# Charge, backbone and nonpolar surface in a peptide deformylase site

The site on bacterial peptide deformylase poses a mixed chemical problem. Charged side chains, exposed backbone and nonpolar patches lie close together, and a binder that covers them must compensate for the water it displaces from polar groups.

Target sequence: MLKIETGKDNEILRTVAPEVKTAELNEAIKLGKEMLKYIKNPKNGGVGLAAPQVGFSTRVIIVSLLKNREDDSFKTIIMINPEIIEHSENMLIDEEGCLSLPGQKGKVKRYESIKVNYIDEKKSKKTLVLSGLSARIVQHEIDHLNGILFIDYLT

The starting design, a 63-residue minibinder: FHHLPPLPRATVRATYAGDIPRAKRLYARVERDPVLMERLDDQMYKDEDLRVMVYLYVVGPEF

Co-folded model of the target and the binder:
């Protein structure tokens, strides 16, 4: 059973996670599927999750994304080695919270849109252009892979 | 979700309607009753859109 790592000074949350190498993909996918099962259980909460939050220093995240901009239809997916390769100039300020920082909320400035590369659970290379809430969730989870917590942006 | 008891059902309806203040008030009432909360949890397990909307808008953003 996965357990959430908590605290702003938690060592694994503050470590830059290493890239998943080709030889490690099967184990990364297995972890990603466990993380997906965890977040889809409504008793656990959350719309995103990064591997450091469950005690694994590796570049695997789970994100809930809008399927399209016109409806509230969501898809929750695994991203391995996610990398933002392009972003808008415009930024948006909105509320964030984090499973690893219970009871803490704050307004965070994020890029309005991003282009993200990643490897999916089928070992396929993917690129997505995301905006708004979906872009925010991905940026938040990628920060976890770099040892950055949303409170680092608060004054 | 039409087979849910009235209070969880109203919570789901308010969430989908985008009436977040109402959804929050109804959710708070559901949460106080473990039997009703379990019914709402079961619905969120089956309905990913509902689960995500609740955790983004009704409970609060949990990234």
């Amino acid at each position: 059973m996965l357990k959430i790592e908590t605290g702003k000074d938690n060592e694994i949350l503050r470590t830059v996670a290493p890239e998943v190498k080709t030889a490690e993909l099967n184990e990364a996918i297995k972890l990603g599927k466990e993380m997906l099962k965890y977040i889809k259980n409504p008793k656990n909460g959350g719309v995103g999750l990064a591997a450091p939050q469950v005690g694994f220093s590796t570049r695997v995240i789970i994100v809930s994304l809008l399927k399209n901009r016109e409806d509230d239809s969501f898809k929750t997916i695994i991203m391995i080695n996610p990398e933002i390769i392009e972003h808008s100039e415009n930024m948006l300020i909105d509320e964030e919270g984090c499973l690893s920082l219970p009871g803490q909320k704050g307004k965070v400035k994020r890029y309005e849109s991003i282009k993200v590369n990643y490897i999916d659970e089928k070992k396929s290379k993917k690129t997505l252009v995301l905006s708004g809430l979906s872009a925010r969730i991905v940026q938040h989870e990628i920060d976890h892979l770099n040892g950055i917590l949303f409170i680092d942006y608060l004054t | 979700f039409h087979h849910l008891p009235p209070l969880p059902r109203a919570t789901v309806r308010a969430t989908y309607a985008g009436d977040i203040p109402r959804a929050k008030r109804l959710y708070a009432r559901v949460e106080r009753d473990p039997v009703l909360m379990e019914r709402l949890d079961d619905q969120m397990y089956k309905d990913e859109d509902l689960r995500v909307m609740v955790y983004l808008y009704v409970v609060g953003p949990e990234f």

It meets the target through its third and fourth helices and its C-terminal loop. Each mutant is compared with the parent, the best design so far. All structures and effects here come from computational prediction and assessment of the interface, not from measurement.

## 1. M44Q+D49E+F63R

M44Q+D49E+F63R is predicted to bind far more weakly, and no reliable complex emerges. In the parent, binder M44 rests on target P42, binder D49 hydrogen-bonds to the target's F74 backbone, and binder F63 sits among target V47, E96, L133, R136, I137 and H140. Burying a charge there could be costly, but the changes cannot be separated.

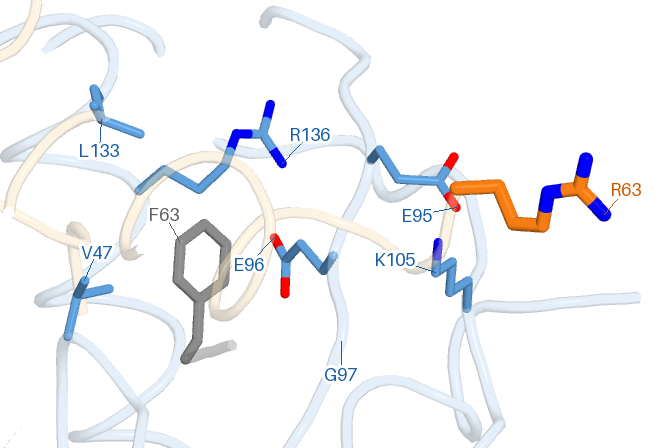
F63R overlaid on the parent's pose near target V47, L133 and R136, with the old side chain gray, the new one orange and target residues blue. Here and below, any dashes link polar atoms that lie close in one sampled model; some don't hold up in repeat predictions, and the text doesn't count them.

## 2. E62M

E62M leaves predicted affinity about level. Binder residue 62 keeps its backbone hydrogen bond to target V47, and methionine adds contact with target L99 to no evident benefit. The parent stays.

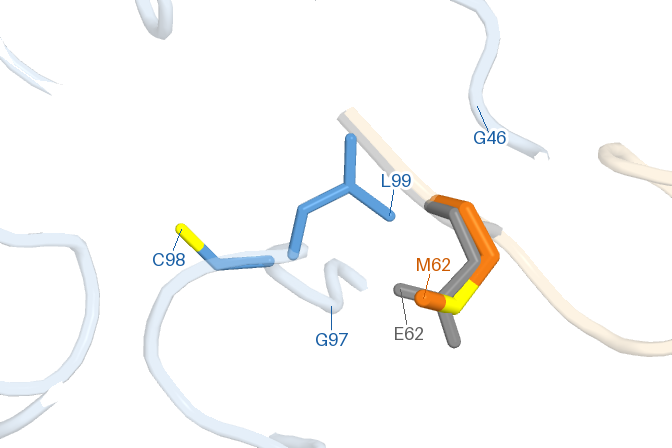
E62M beside target G46, G97, C98 and L99.

## 3. Y55F

With Y55F, predicted binding is stronger. Binder residue 55 gives up its hydrogen bond to the target's P42 backbone, but still covers target P42 and G45 and now reaches G46. Binder D41 also gains contact with target P42. Glycines leave backbone open to a flat ring, and the hydroxyl perhaps does not repay its desolvation. This mutant becomes the parent.

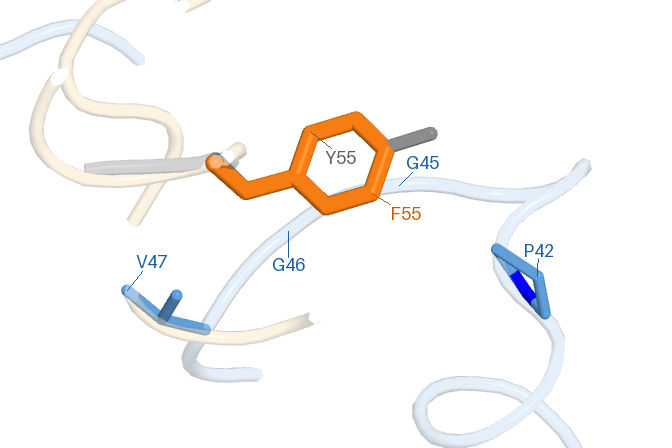
Y55F against target P42, G45, G46 and V47.

## 4. F63K

Predicted affinity falls sharply with F63K, which yields no dependable pose. Lysine probably cannot replace the ring's broad contact with target V47, L133 and I137, and it brings a positive charge toward target R136.

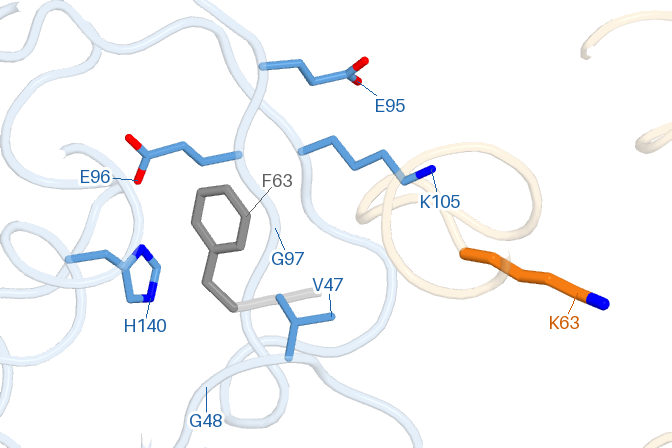
F63K overlaid on the parent's pose near target V47, E96, G97 and H140.

## 5. F55L

F55L is predicted to weaken binding. Leucine keeps target G45 and picks up V47, but loses P42 and G46. Elsewhere, binder E62 gains a hydrogen bond to the target's C98 backbone, while binder P61 leaves target E96. A branched side chain seems to cover this loop less well than a ring.

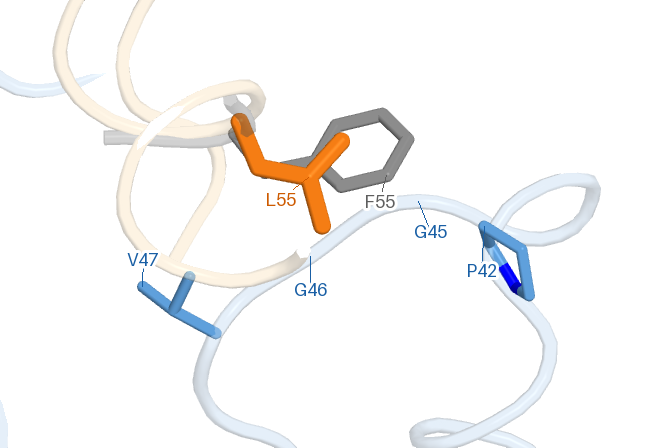
F55L beside target P42, G45, G46 and V47.

## 6. F63Y

F63Y ranks about the same as the parent and is not kept. Tyrosine preserves the backbone hydrogen bond to target G97 and the ring's contacts, except that with target L133. The pocket apparently tolerates a hydroxyl without rewarding it.

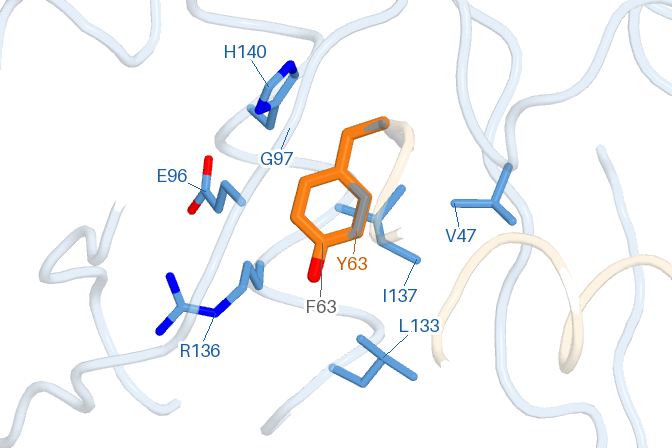
F63Y among target V47, L133, R136, I137 and H140.

## 7. F55Y+L56K+E62K

F55Y+L56K+E62K ranks far worse, and its placement on the target is uncertain. Reversing the earlier gain at binder position 55 probably explains only part of this. The lysines add positive charge, and one replaces binder L56, which lies against the nonpolar target residues V47, F74 and L133.

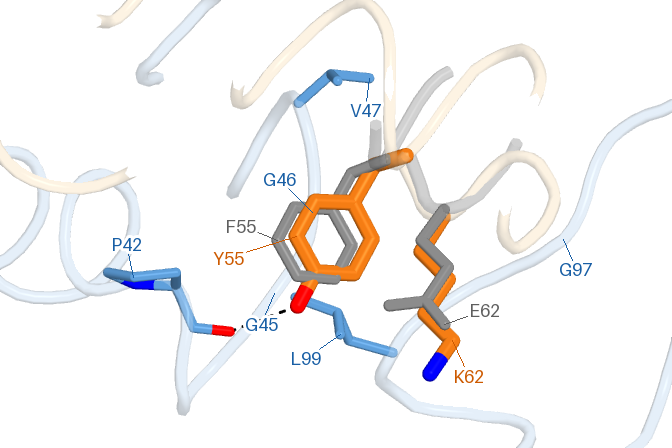
E62K and F55Y with target P42, G45, V47 and L99.

## 8. L56Q

L56Q is predicted to bind more weakly. Glutamine retains target L133 but loses V47 and F74. Its amide needs hydrogen-bond partners, which this hydrocarbon patch is unlikely to supply.

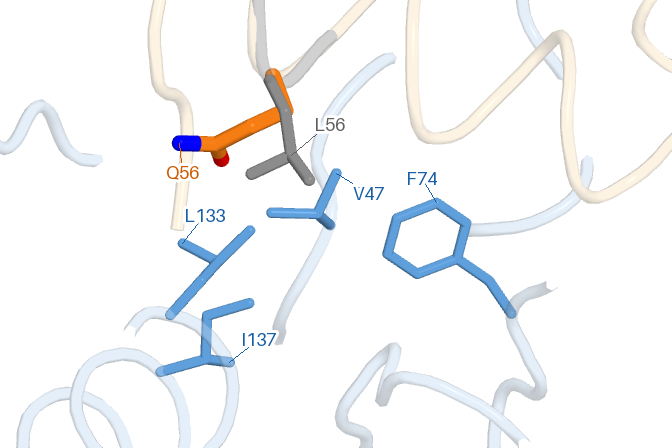
L56Q near target V47, F74, L133 and I137.

## 9. D41K

Predicted affinity falls with D41K. Binder residue 41 still touches target P42 and K43, but its salt bridge to K43 is gone. Exchanging an attraction for neighboring like charges is the likely cost.

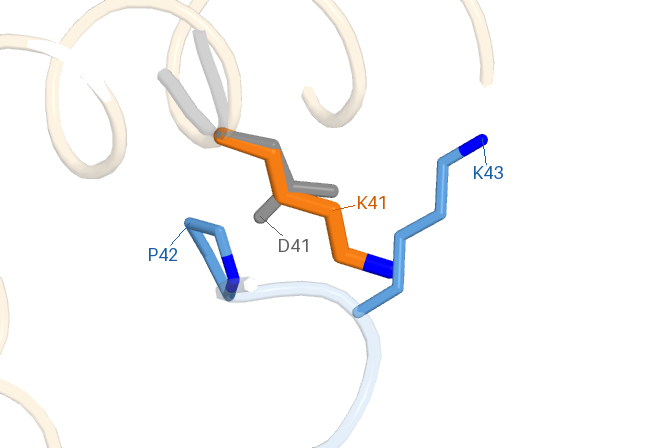
D41K next to target P42 and K43.

## 10. L7I+E38R+F63Y

For L7I+E38R+F63Y, predicted binding is weaker. Binder residue 7 has no consistent target contact before or after, and binder Y63 stays in its pocket, adding a backbone hydrogen bond to target L99. Since F63Y alone is neutral, suspicion falls on E38R, which removes a salt bridge to target K43, though L7I could act through the fold.

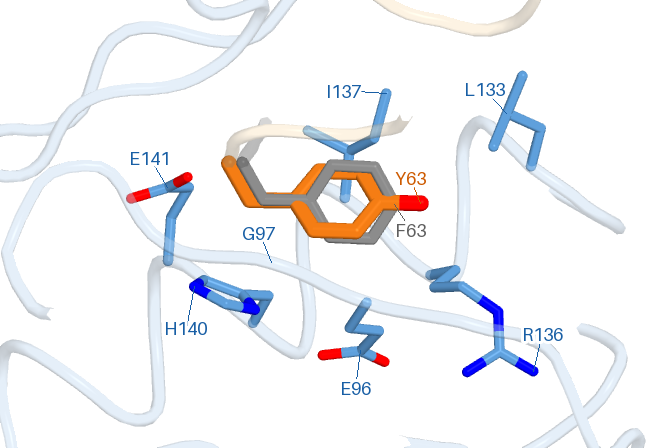
F63Y with target E96, G97, R136, I137 and H140.

## 11. E48K

E48K is predicted to weaken binding greatly, leaving no well-defined complex. In the parent, binder E48 pairs with target K40 and hydrogen-bonds to both the backbone and side chain of target T76. Lysine cannot accept those hydrogen bonds and would probably repel K40.

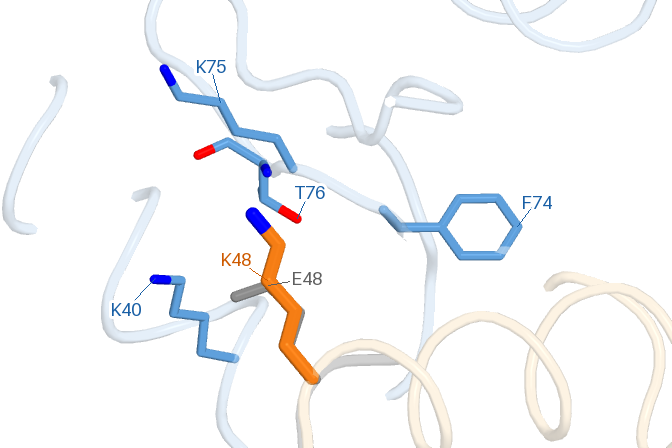
E48K overlaid on the parent's pose near target K40, F74, K75 and T76.

## 12. M44Y+E48V+L56T

M44Y+E48V+L56T ranks much worse, with no trustworthy binding mode. Valine removes the binder's carboxylate from target T76, threonine brings a hydroxyl to the patch around target V47, and tyrosine adds bulk beside target P42. Any of these could contribute.

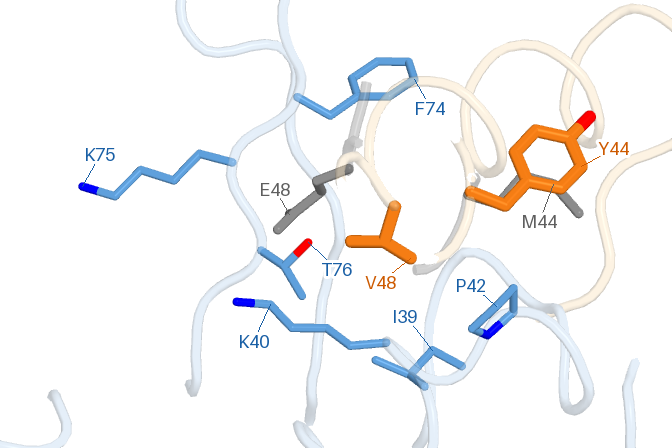
E48V and M44Y near target K40, P42, F74 and T76.

## 13. E38R+E48D+F55Y

Predicted affinity drops steeply for E38R+E48D+F55Y. Binder D48 still hydrogen-bonds to target T76 but, probably because it is shorter, misses that residue's backbone and target K40. Binder residues 38 and 41 both lose their salt bridges to target K43, and binder Y55 trades target G46 for its former hydrogen bond to P42. The decline may be cumulative.

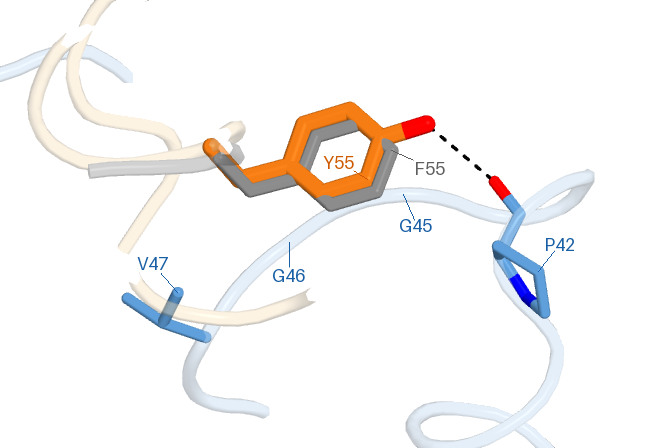
F55Y against target P42, G45, G46 and V47.

## 14. Y45L+M53N+L56W

Y45L+M53N+L56W is predicted to bind much more weakly. Binder L45 keeps target P42 but loses K40 and N41, while binder N53 leaves target D72 and only grazes F74. Binder W56 extends to target I137. The binder's tail gains hydrogen bonds, but its P61 loses target E95 and E96. Lost packing and crowding by tryptophan are both plausible causes.

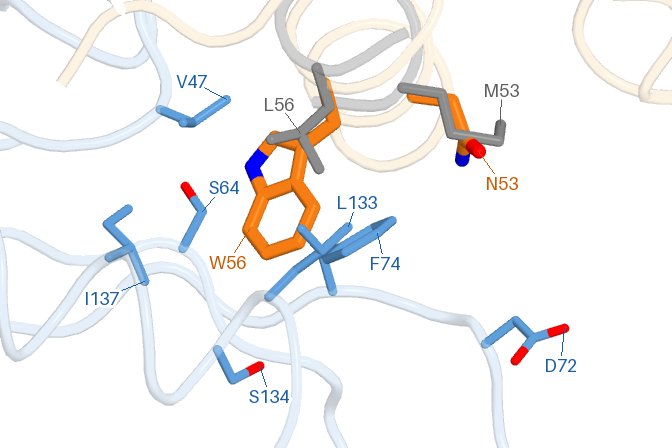
L56W and M53N among target V47, D72, F74, L133 and I137.

## 15. R51E

With R51E, predicted binding is far weaker and the model settles on no clear pose. Binder R51 hydrogen-bonds to target T76 and to the backbone of target I39 and G46. Glutamate is shorter and cannot donate to backbone carbonyls, so this network probably collapses.

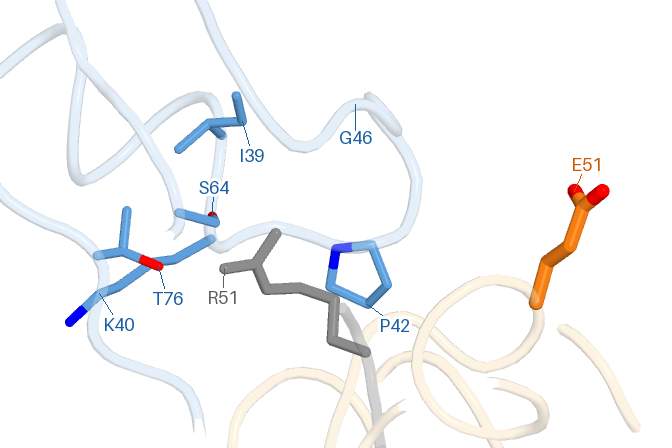
R51E overlaid on the parent's pose near target I39, G46, S64 and T76.

## 16. M44Q

M44Q alone ranks far worse, without a credible docked structure. Binder M44 touches only target P42, and a polar amide may suit the proline ring poorly, but that contact hardly explains so large an effect. This change could have been enough to account for mutant 1.

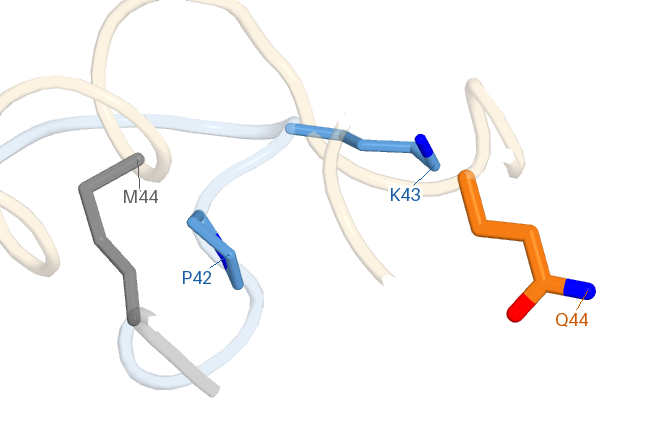
M44Q overlaid on the parent's pose beside target P42 and K43.

## 17. D41F+L56V+E62M

D41F+L56V+E62M is predicted to bind more tightly and becomes the parent. Binder F41 lies against target P42 and K43, exchanging a salt bridge for packing. Binder V56 keeps target V47 and L133 but loses F74, and binder M62 reaches target G45 and L99.

Elsewhere, binder R51 gains a hydrogen bond to target S64, and the backbone of binder G60 gains one to target K105. Binder E48 loses its salt bridge to target K40, and binder P61 its hydrogen bond to target G97. Better nonpolar fit may outweigh these losses, but no single change can be credited, and E62M alone is neutral in the starting design.

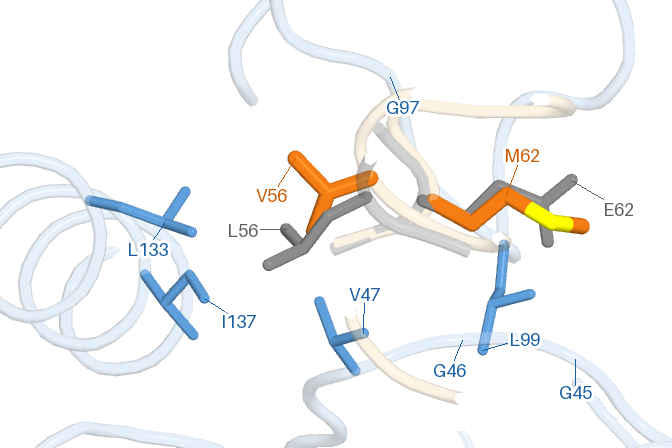
E62M and L56V with target G45, V47, L99 and L133.

## 18. F41M+Y45D+F63W

Predicted affinity falls greatly with F41M+Y45D+F63W. Binder M41 and W63 keep their predecessors' contacts, whereas binder D45 loses target K40 and N41. Binder E38 also loses its salt bridge to target K43. Removing the ring at binder position 45 is a plausible cause, though the larger tryptophan may also strain the fit.

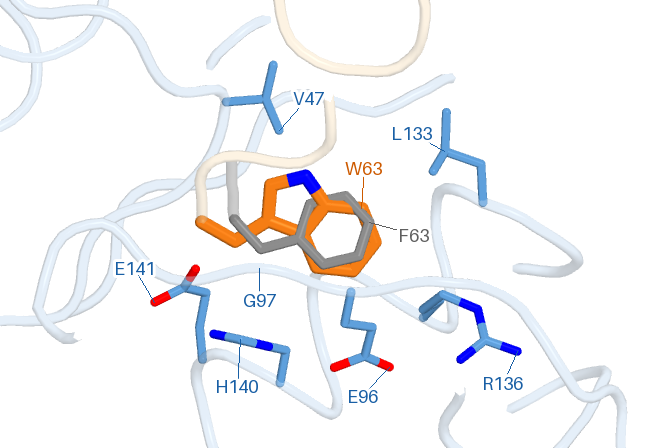
F63W among target V47, E96, L133, R136 and H140.

## What the target asks of a binder

The best design is mutant 17, which carries D41F+Y55F+L56V+E62M and ranks far better than the start.

Final sequence: FHHLPPLPRATVRATYAGDIPRAKRLYARVERDPVLMERLFDQMYKDEDLRVMVFVYVVGPMF

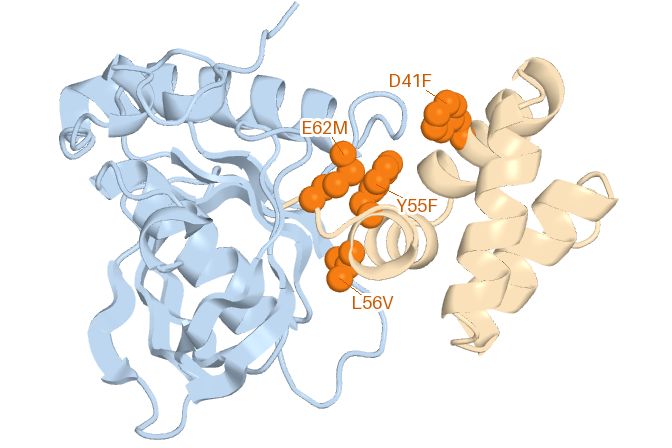
The final complex, with the target pale blue, the binder pale orange and side chains that differ from the start as orange spheres.

The predictions favor a precise polar core on the binder's fourth helix: glutamate at 48 to accept hydrogen bonds from target T76, and arginine at 51 to donate them to the target's backbone at I39 and G46.

Around this core they favor nonpolar binder side chains. These are phenylalanine at 55 over the target's glycine loop, leucine or valine at 56 against target V47 and L133, methionine at 44 on target P42, and phenylalanine or tyrosine at 63 beside target I137 and H140. Phenylalanine at 41, methionine at 62, tyrosine at 45 and glutamate at 38 also fit, on evidence from combined changes.

They disfavor reversing the charge at binder positions 48 and 51, lysine at 41 or 63, glutamine at 44 or 56, and leucine at 55.